# Minibinder design against a lytic transglycosylase domain-containing protein

The target is a lytic transglycosylase domain-containing protein from a Patescibacteria bacterium.

Target sequence: MPLTNKFDKEFCMMAKKYGLSKLLLKSMAMIESSLNPKAYRYEPGFWKRYLKDNPEWNKKDPAKVSASWGLMQLMYTTAWGLGWRGEAEDLEVPVINIELGAKLMAKLIKQFDSQKHYWLRPVDFALARYNGGSYKNPDENQVLRQQKYVDKVMAVYAKLKETEEECDD

Starting minibinder sequence: MMTIREIARRVKELGRDRSPEAKEEAKELIQELSERAENSTDPKEVRKLKVYILMLALKVADVKEEMQ

In silico complex, binder last:
């Protein structure tokens, strides 16, 4: 993957705002979108399972509300749950997308029971939930896919730490 | 010491049980599997144990949300 510092100001701003690592957020964006703010993926399975028969959502455009948008690959419904009320296309704006991704990560880290410290770290747990979305009681195969995502992000993170700095303060 | 098959069965049983007691049993199993993974020299075993630890942690988080 080509490295770039194009969005480092936004990553740093949101890392500071939400108490996260800049390099972690950047690593997530590298895995999620290859740092392409125009990244877009329609999710027809999500529409069929969760939105098609839901009166809150089923009158909205599936291409907008059942898709992952931007640098951090946020589903519109996830952004809505985080408080976003703007247009789906505005999720392509880097500072908006990175903020919502950081807000979600901070929320997921808080869901981890930090009173017991084992092999599993709060970040590992949060990354798994970030990737797995709304799945409850995921089976072994689904959790394996989530673990592979965690491993990919953390491998990029380790590489970035060798050559890049966190925020200065 | 539990076999991997026995661990898989116990994780599946705990996944079905949404009680606070199952949450505490899941936490105990996370600790047991974590200690085993730390002492294991078999990469395939470590990978499997990490999956089960994550499954149990997701279960613990789901029960916590319901209690809030």
């Amino acid at each position: 993957m080509p490295l770039t510092n194009k969005f480092d100001k936004e990553f740093c701003m949101m890392a500071k705002k939400y108490g996260l690592s800049k390099l972690l957020l950047k690593s997530m964006a590298m895995i999620e979108s290859s740092l392409n703010p125009k990244a877009y993926r329609y999710e027809p399975g999500f529409w069929k399972r969760y939105l098609k028969d839901n009166p809150e959502w089923n009158k909205k455009d599936p291409a907008k509300v059942s898709a992952s948008w931007g640098l951090m690959q946020l589903m519109y419904t996830t952004a809505w749950g985080l408080g976003w009320r703007g247009e789906a296309e505005d999720l392509e704006v880097p500072v908006i997308n990175i903020e919502l991704g950081a807000k979600l990560m901070a929320k997921l880290i808080k869901q981890f029971d930090s009173q017991k410290h084992y092999w599993l770290r709060p970040v590992d747990f949060a990354l798994a939930r970030y990737n797995g979305g709304s799945y409850k009681n995921p089976d072994e195969n689904q959790v394996l896919r989530q673990q592979k995502y965690v491993d990919k992000v953390m491998a990029v993170y380790a590489k970035l730490k060798e050559t890049e700095e966190e925020c200065d303060d | 010491m539990m076999t991997i098959r026995e661990i898989a069965r116990r994780v599946k049983e705990l996944g079905r049980d949404r009680s606070p007691e199952a949450k505490e049993e899941a936490k105990e199993l996370i600790q047991e599997l974590s200690e085993r993974a730390e002492n294991s020299t078999d990469p395939k075993e470590v990978r499997k144990l990490k999956v089960y630890i994550l499954m149990l942690a997701l279960k613990v988080a789901d029960v916590k949300e319901e209690m809030q």

All structures and binding outcomes described here are computed predictions, not measurements.

## Helix 3 and the target's helical surface

For the M55V candidate, predicted affinity falls sharply relative to the starting design. Met55, in binder helix 3, lies against target Glu140 and Val143, whereas the valine variant cannot be placed on the target with confidence. A short, branched side chain probably cannot reach the surface that flexible methionine covers.

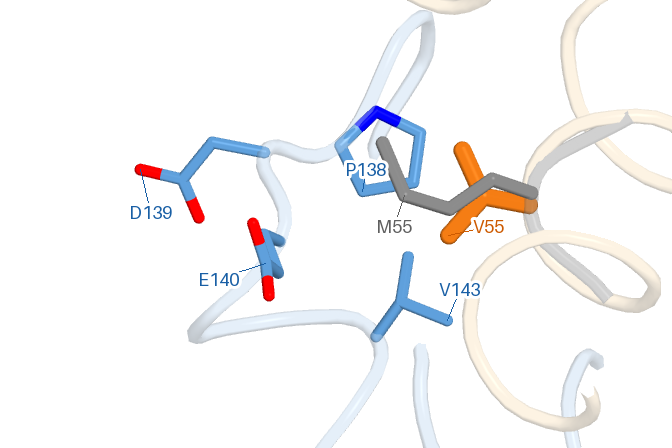
M55V near target Glu140 and Val143, with the variant overlaid on the earlier pose, the old side chain in gray, the new in orange and target residues in blue. Dashes in these pictures mark polar contacts in a single prediction; the description keeps to bonds found in a majority of the models.

I read K48E as a non-event for predicted binding, and it is not retained. Binder Lys48, also in helix 3, forms a salt bridge with target Glu140, while glutamate finds no lasting partner. Since even charge reversal is tolerated, this ion pair appears to contribute little.

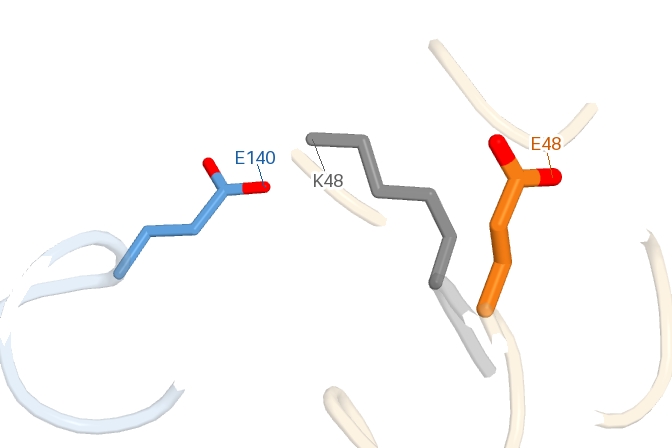
K48E and target Glu140.

With A61Q, modelled engagement of the target is reduced. Further along helix 3, both the original alanine and the glutamine rest against target Phe125. The contacts do not explain the loss, although a polar amide may be a poor neighbour for this aromatic ring.

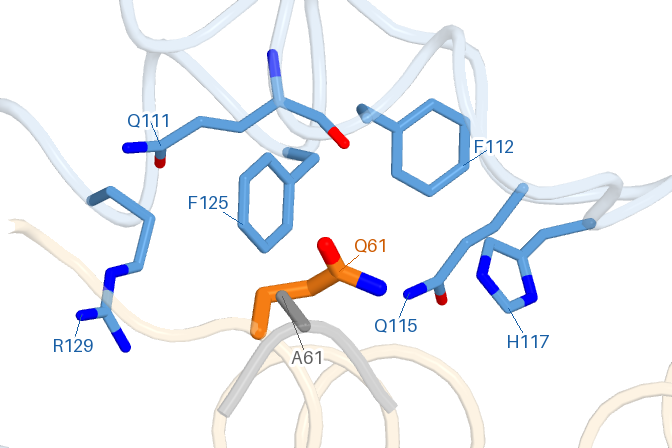
A61Q among target Phe112, Phe125 and Arg129.

The A61W candidate outperforms the running best in predicted binding and replaces it. Where alanine meets only target Phe125, tryptophan also reaches Gln111 and Phe112, and it gains a backbone hydrogen bond with target Arg129. Binder Leu58 gains one with Arg129 too. Set beside the glutamine result, this suggests that the site rewards an aromatic surface more than added length.

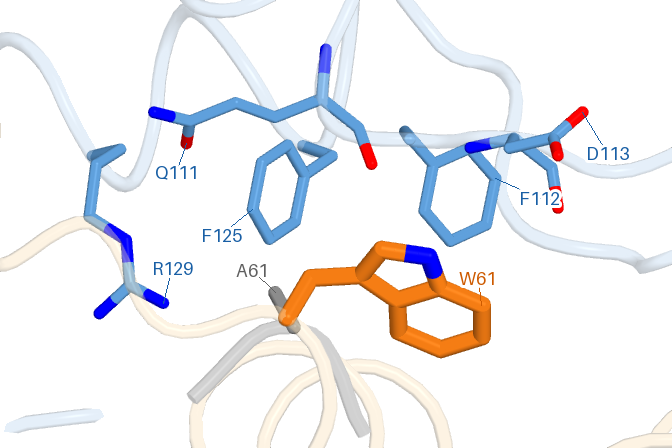
A61W with target Gln111, Phe112, Phe125 and Arg129.

## Helices 2 and 3 around target Tyr118 and Trp119

The computed effect of Q31F/A37F/V51A/L58Y on binding is detrimental. In binder helix 2, Phe31 only grazes target Lys116, and Phe37 keeps alanine's contact with target Trp119. In helix 3, Ala51 retains target Leu144 but gives up Val143, while Tyr58 extends to target Pro138 and hydrogen-bonds to Gln146. Elsewhere, binder Ser34 loses its hold on target Trp119, and binder Leu54 parts from target Leu120. These losses may outweigh the new contacts, but no single change can be blamed.

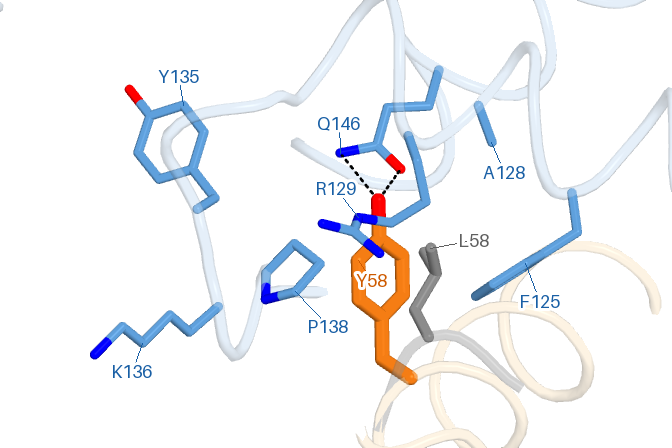
L58Y with target Phe125, Arg129, Pro138 and Gln146.

For S34T/V46A/K50I/E66W, predicted affinity drops steeply, and no reliable binding arrangement emerges. In the running best, binder Ser34, Val46 and Lys50 all lie against target Trp119. Ser34 also hydrogen-bonds to its backbone, Lys50 pairs with target Asp151, and binder Glu66 only brushes the target. Disturbing so much around Trp119 is a plausible cause, though the changes are not separated.

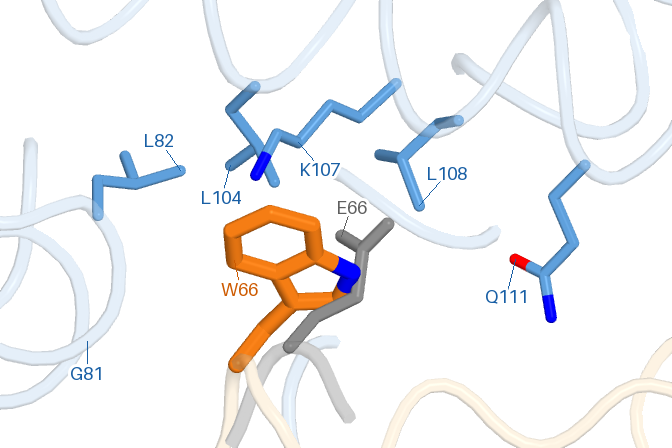
E66W near target Gly81, Lys107 and Gln111.

A37V comes out as a loss for predicted binding. Binder Ala37 sits against target Trp119, but valine fails to keep that contact, and binder Ile30 loses target Tyr118. Because the larger phenylalanine did retain the Trp119 contact, size alone is an unlikely explanation. Branching close to the backbone may disturb how helix 2 settles on this loop.

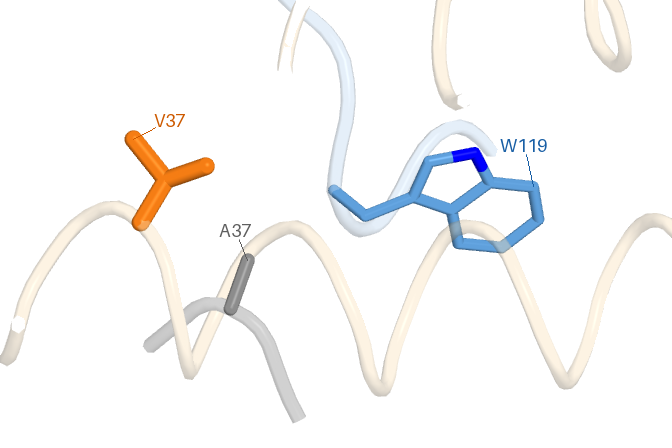
A37V beside target Trp119.

K27R reduces modelled target engagement relative to the running best. In this design, Lys27 of binder helix 2 makes only glancing contact with target Tyr118, and arginine makes no stable contact. The charge is preserved, so the cost may be indirect: binder Ile30 loses target Tyr118, binder Ser34 loses its hydrogen bond to target Trp119, and binder Leu54 leaves target Leu120.

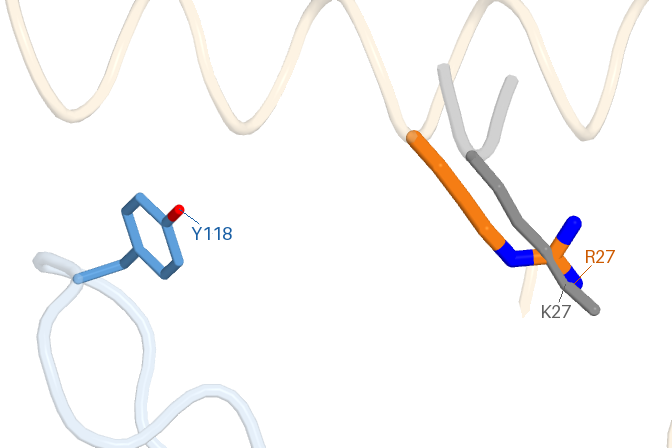
K27R near target Tyr118.

## Target Arg129 to Pro138 and the centre of the interface

The G15K/I53L/K59Y/W61A candidate surpasses the running best in predicted binding, and all of its changes are carried forward. Lys15 gives binder helix 1 a contact that glycine lacked, hydrogen-bonding to target Asn137 and the backbone of Pro138. In helix 3, Leu53 keeps target Trp119 but releases Leu120, Tyr59 has no persistent contact, and position 61 returns to alanine against target Phe125.

The binder also shifts on the target. Its Lys27 and Glu65 regain salt bridges with target Asp113 and Arg129, respectively, and its Gln31 hydrogen-bonds to the backbone of target Lys116. The gain belongs to the combination, and it shows that a better design need not keep Trp61.

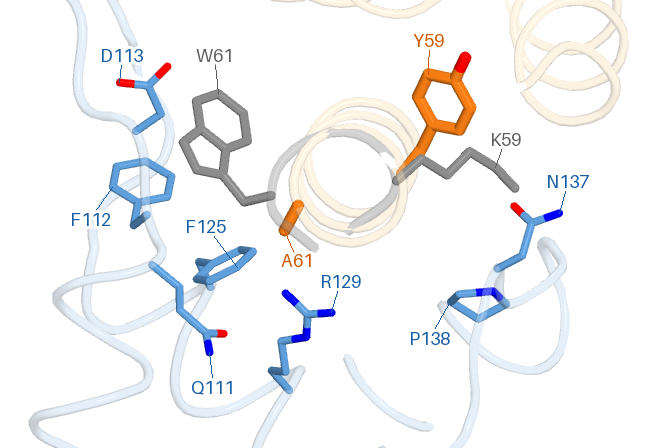
W61A and K59Y with target Phe112, Phe125, Arg129 and Asn137.

The effect of E65V on computed binding is strongly detrimental. Glu65, near the end of binder helix 3, forms salt bridges with target Arg129 and Lys136, whereas valine merely skims target Gly133 and Ser134. The binder moves, and helix 2 loses its links to target Asp113, Lys116 and Tyr118. The carboxylate probably helps to fix the orientation of the whole binder against this basic patch.

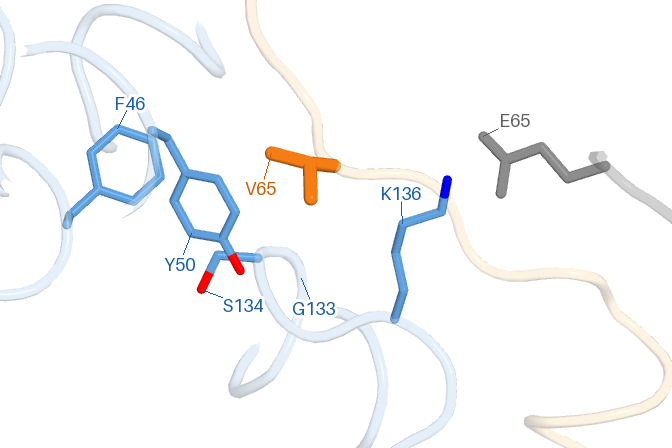
E65V near target Gly133, Ser134 and Lys136, with the previous binder overlaid on the new pose.

For L54A, predicted affinity falls far below that of the running best. Binder Leu54, in the middle of helix 3, fits among target Leu120, Val143 and Gln147, and with alanine the complex has no dependable geometry. A methyl group presumably leaves this largely hydrophobic site unfilled.

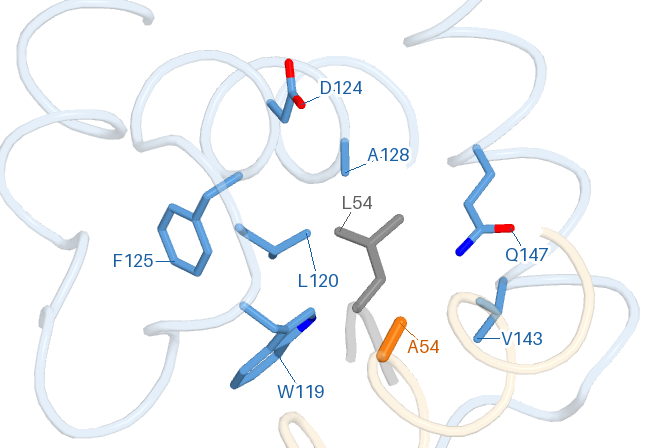
L54A among target Leu120, Val143 and Gln147.

## The target's Asp113 to Trp119 loop and its surroundings

I take S34V to be a large loss for predicted binding. Valine still lies against target Tyr118 and Trp119, but it has no hydroxyl to reproduce serine's hydrogen bond to the Trp119 backbone. Binder Ile30 and Lys50 also lose contacts, with target Tyr118 and Gln147 respectively. The missing bond is a likely cause, and branching may matter too, as the earlier candidate containing Thr34 also fared badly.

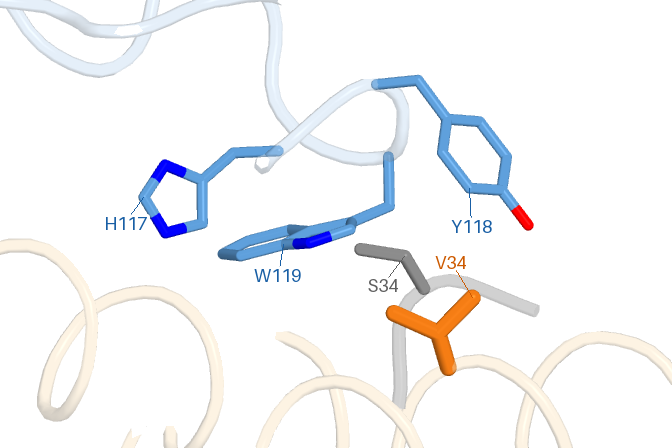
S34V with target Tyr118 and Trp119.

With I30L/Q31W/A37I/A61W, modelled engagement declines. In binder helix 2, Leu30 loses target Tyr118, and Trp31 trades a hydrogen bond to target Lys116 for contact with Tyr118. Ile37, branched like the earlier valine, loses target Trp119. Trp61 again reaches target Phe112 and Phe125, but the salt bridge from binder Lys27 to target Asp113 disappears. Whatever tryptophan contributes here, it does not offset the accompanying changes.

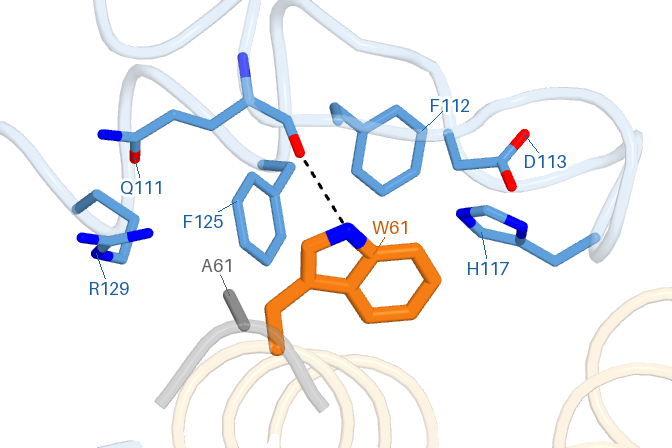
A61W with target Phe112, Asp113 and Phe125.

The Q31H/L54E/A57V/Y59H candidate falls far short of the running best in predicted binding, with no trustworthy placement on the target. The changes replace binder Gln31, which hydrogen-bonds to target Lys116, enlarge binder Ala57 against target Phe125, and alter the non-contacting Tyr59. They also put a charge where binder Leu54 meets target Leu120 and Val143. Given the L54A result, that change is the leading suspect, although it is not isolated here.

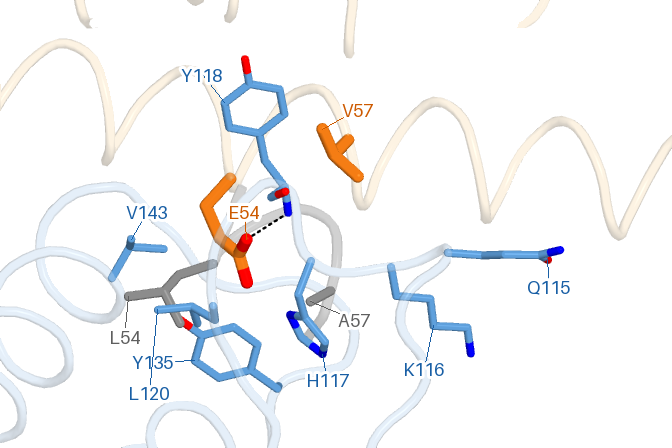
L54E and A57V with target Tyr118, Leu120 and Val143.

The computed effect of Q31K on binding is favorable, and this candidate becomes the running best. Binder Gln31 hydrogen-bonds to the backbone of target Lys116, whereas lysine only grazes target Tyr118. Meanwhile, binder Ala57 gains contact with target Phe112. The lysine's own contacts do not explain the improvement, which may reflect better seating of helix 3.

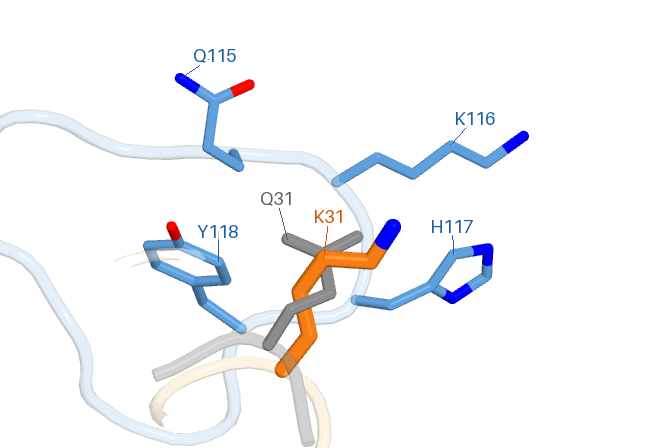
Q31K near target Lys116 and Tyr118.

For E38A, predicted affinity falls. In binder helix 2, glutamate and alanine alike sit at the fringe of target Trp119. Binder Asp62 even gains a salt bridge with target Lys136 and a hydrogen bond to the Asn137 backbone. The contacts leave this loss unexplained.

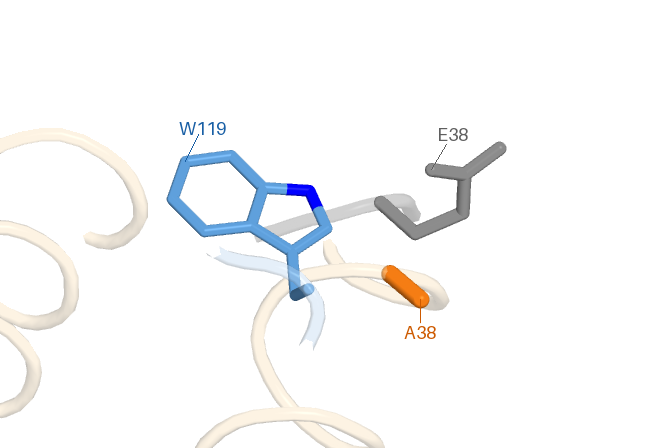
E38A near target Trp119.

E38R/V46A/V51A/V60S amounts to a large loss for predicted binding. Neither binder Arg38 nor Ala46 holds target Trp119, Ala51 remains on target Leu144, and Ser60 gives up valine's contact with target Asp113. Binder Lys27 loses its salt bridge to Asp113, and binder Ser34 loses both target Tyr118 and its hydrogen bond to Trp119. Other binder residues form new contacts with Trp119, apparently without compensating. The individual contributions remain unresolved.

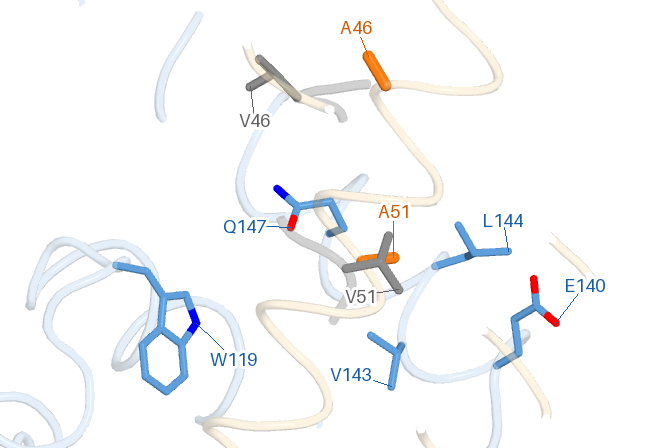
V51A and V46A with target Trp119, Val143 and Leu144.

With K27R, now made in the current background, modelled engagement is comparable to the running best, and lysine is retained. Arginine preserves the salt bridge from binder position 27 to target Asp113, though not the backbone hydrogen bond with target Tyr118. The same change was costly when that salt bridge was absent, so its effect seems to depend on how helix 2 is seated.

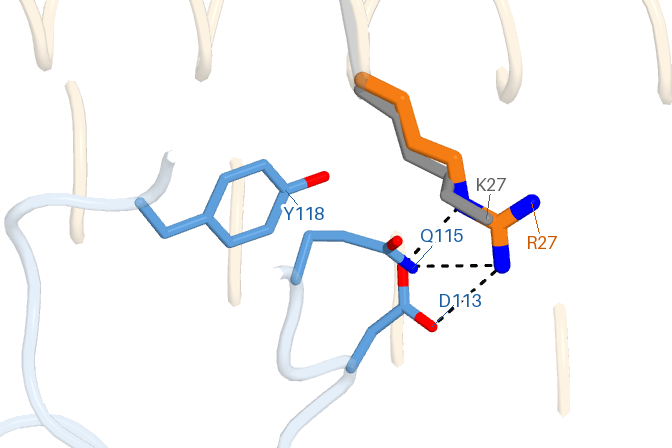
K27R with target Asp113 and Tyr118.

## The interface as a whole

The best design overall carries G15K/Q31K/I53L/K59Y. It is predicted to bind far better than the starting design, and its interface is modelled with confidence.

Final sequence: MMTIREIARRVKELKRDRSPEAKEEAKELIKELSERAENSTDPKEVRKLKVYLLMLALYVADVKEEMQ

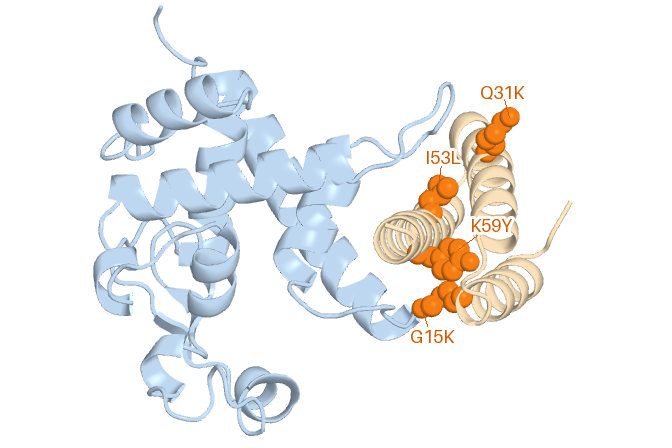
The final complex, with the target in pale blue, the binder in pale orange and side chains that differ from the start as orange spheres.

The predictions favor a hydrophobic centre on binder helix 3, with Leu54 against target Leu120 and Val143, and Met55 across target Glu140 and Val143. Shortening either is heavily penalized. Binder Ala57, Leu58 and Ala61 cover target Phe125. At position 61, tryptophan helps in one background, while glutamine is worse than alanine.

Around target Tyr118 and Trp119, the predictions favor a small hydrogen-bonding serine at binder position 34 and alanine at 37, with valine to be avoided at both. Binder Ile30, Val46, Lys50 and Leu53 complete this surface, though none is tested alone. Lysine is preferred to glutamine at position 31, and glutamate to alanine at 38, despite their slight contact.

At the edges, the predictions favor complementary charge in particular places. Binder Lys27, or an arginine there, pairs with target Asp113, and binder Lys50 pairs with target Asp124 and Asp151. The basic patch at target Arg129 appears to need acidic partners: replacing binder Glu65 with valine is very costly, although Asp62 supplies the salt bridge in the final model. Binder Lys15 adds a hydrogen bond to the backbone of target Pro138, while the charge at binder position 48 seems to matter little. Added bulk or new contacts are best avoided when they come at the expense of the hydrophobic centre or the hold on target Trp119.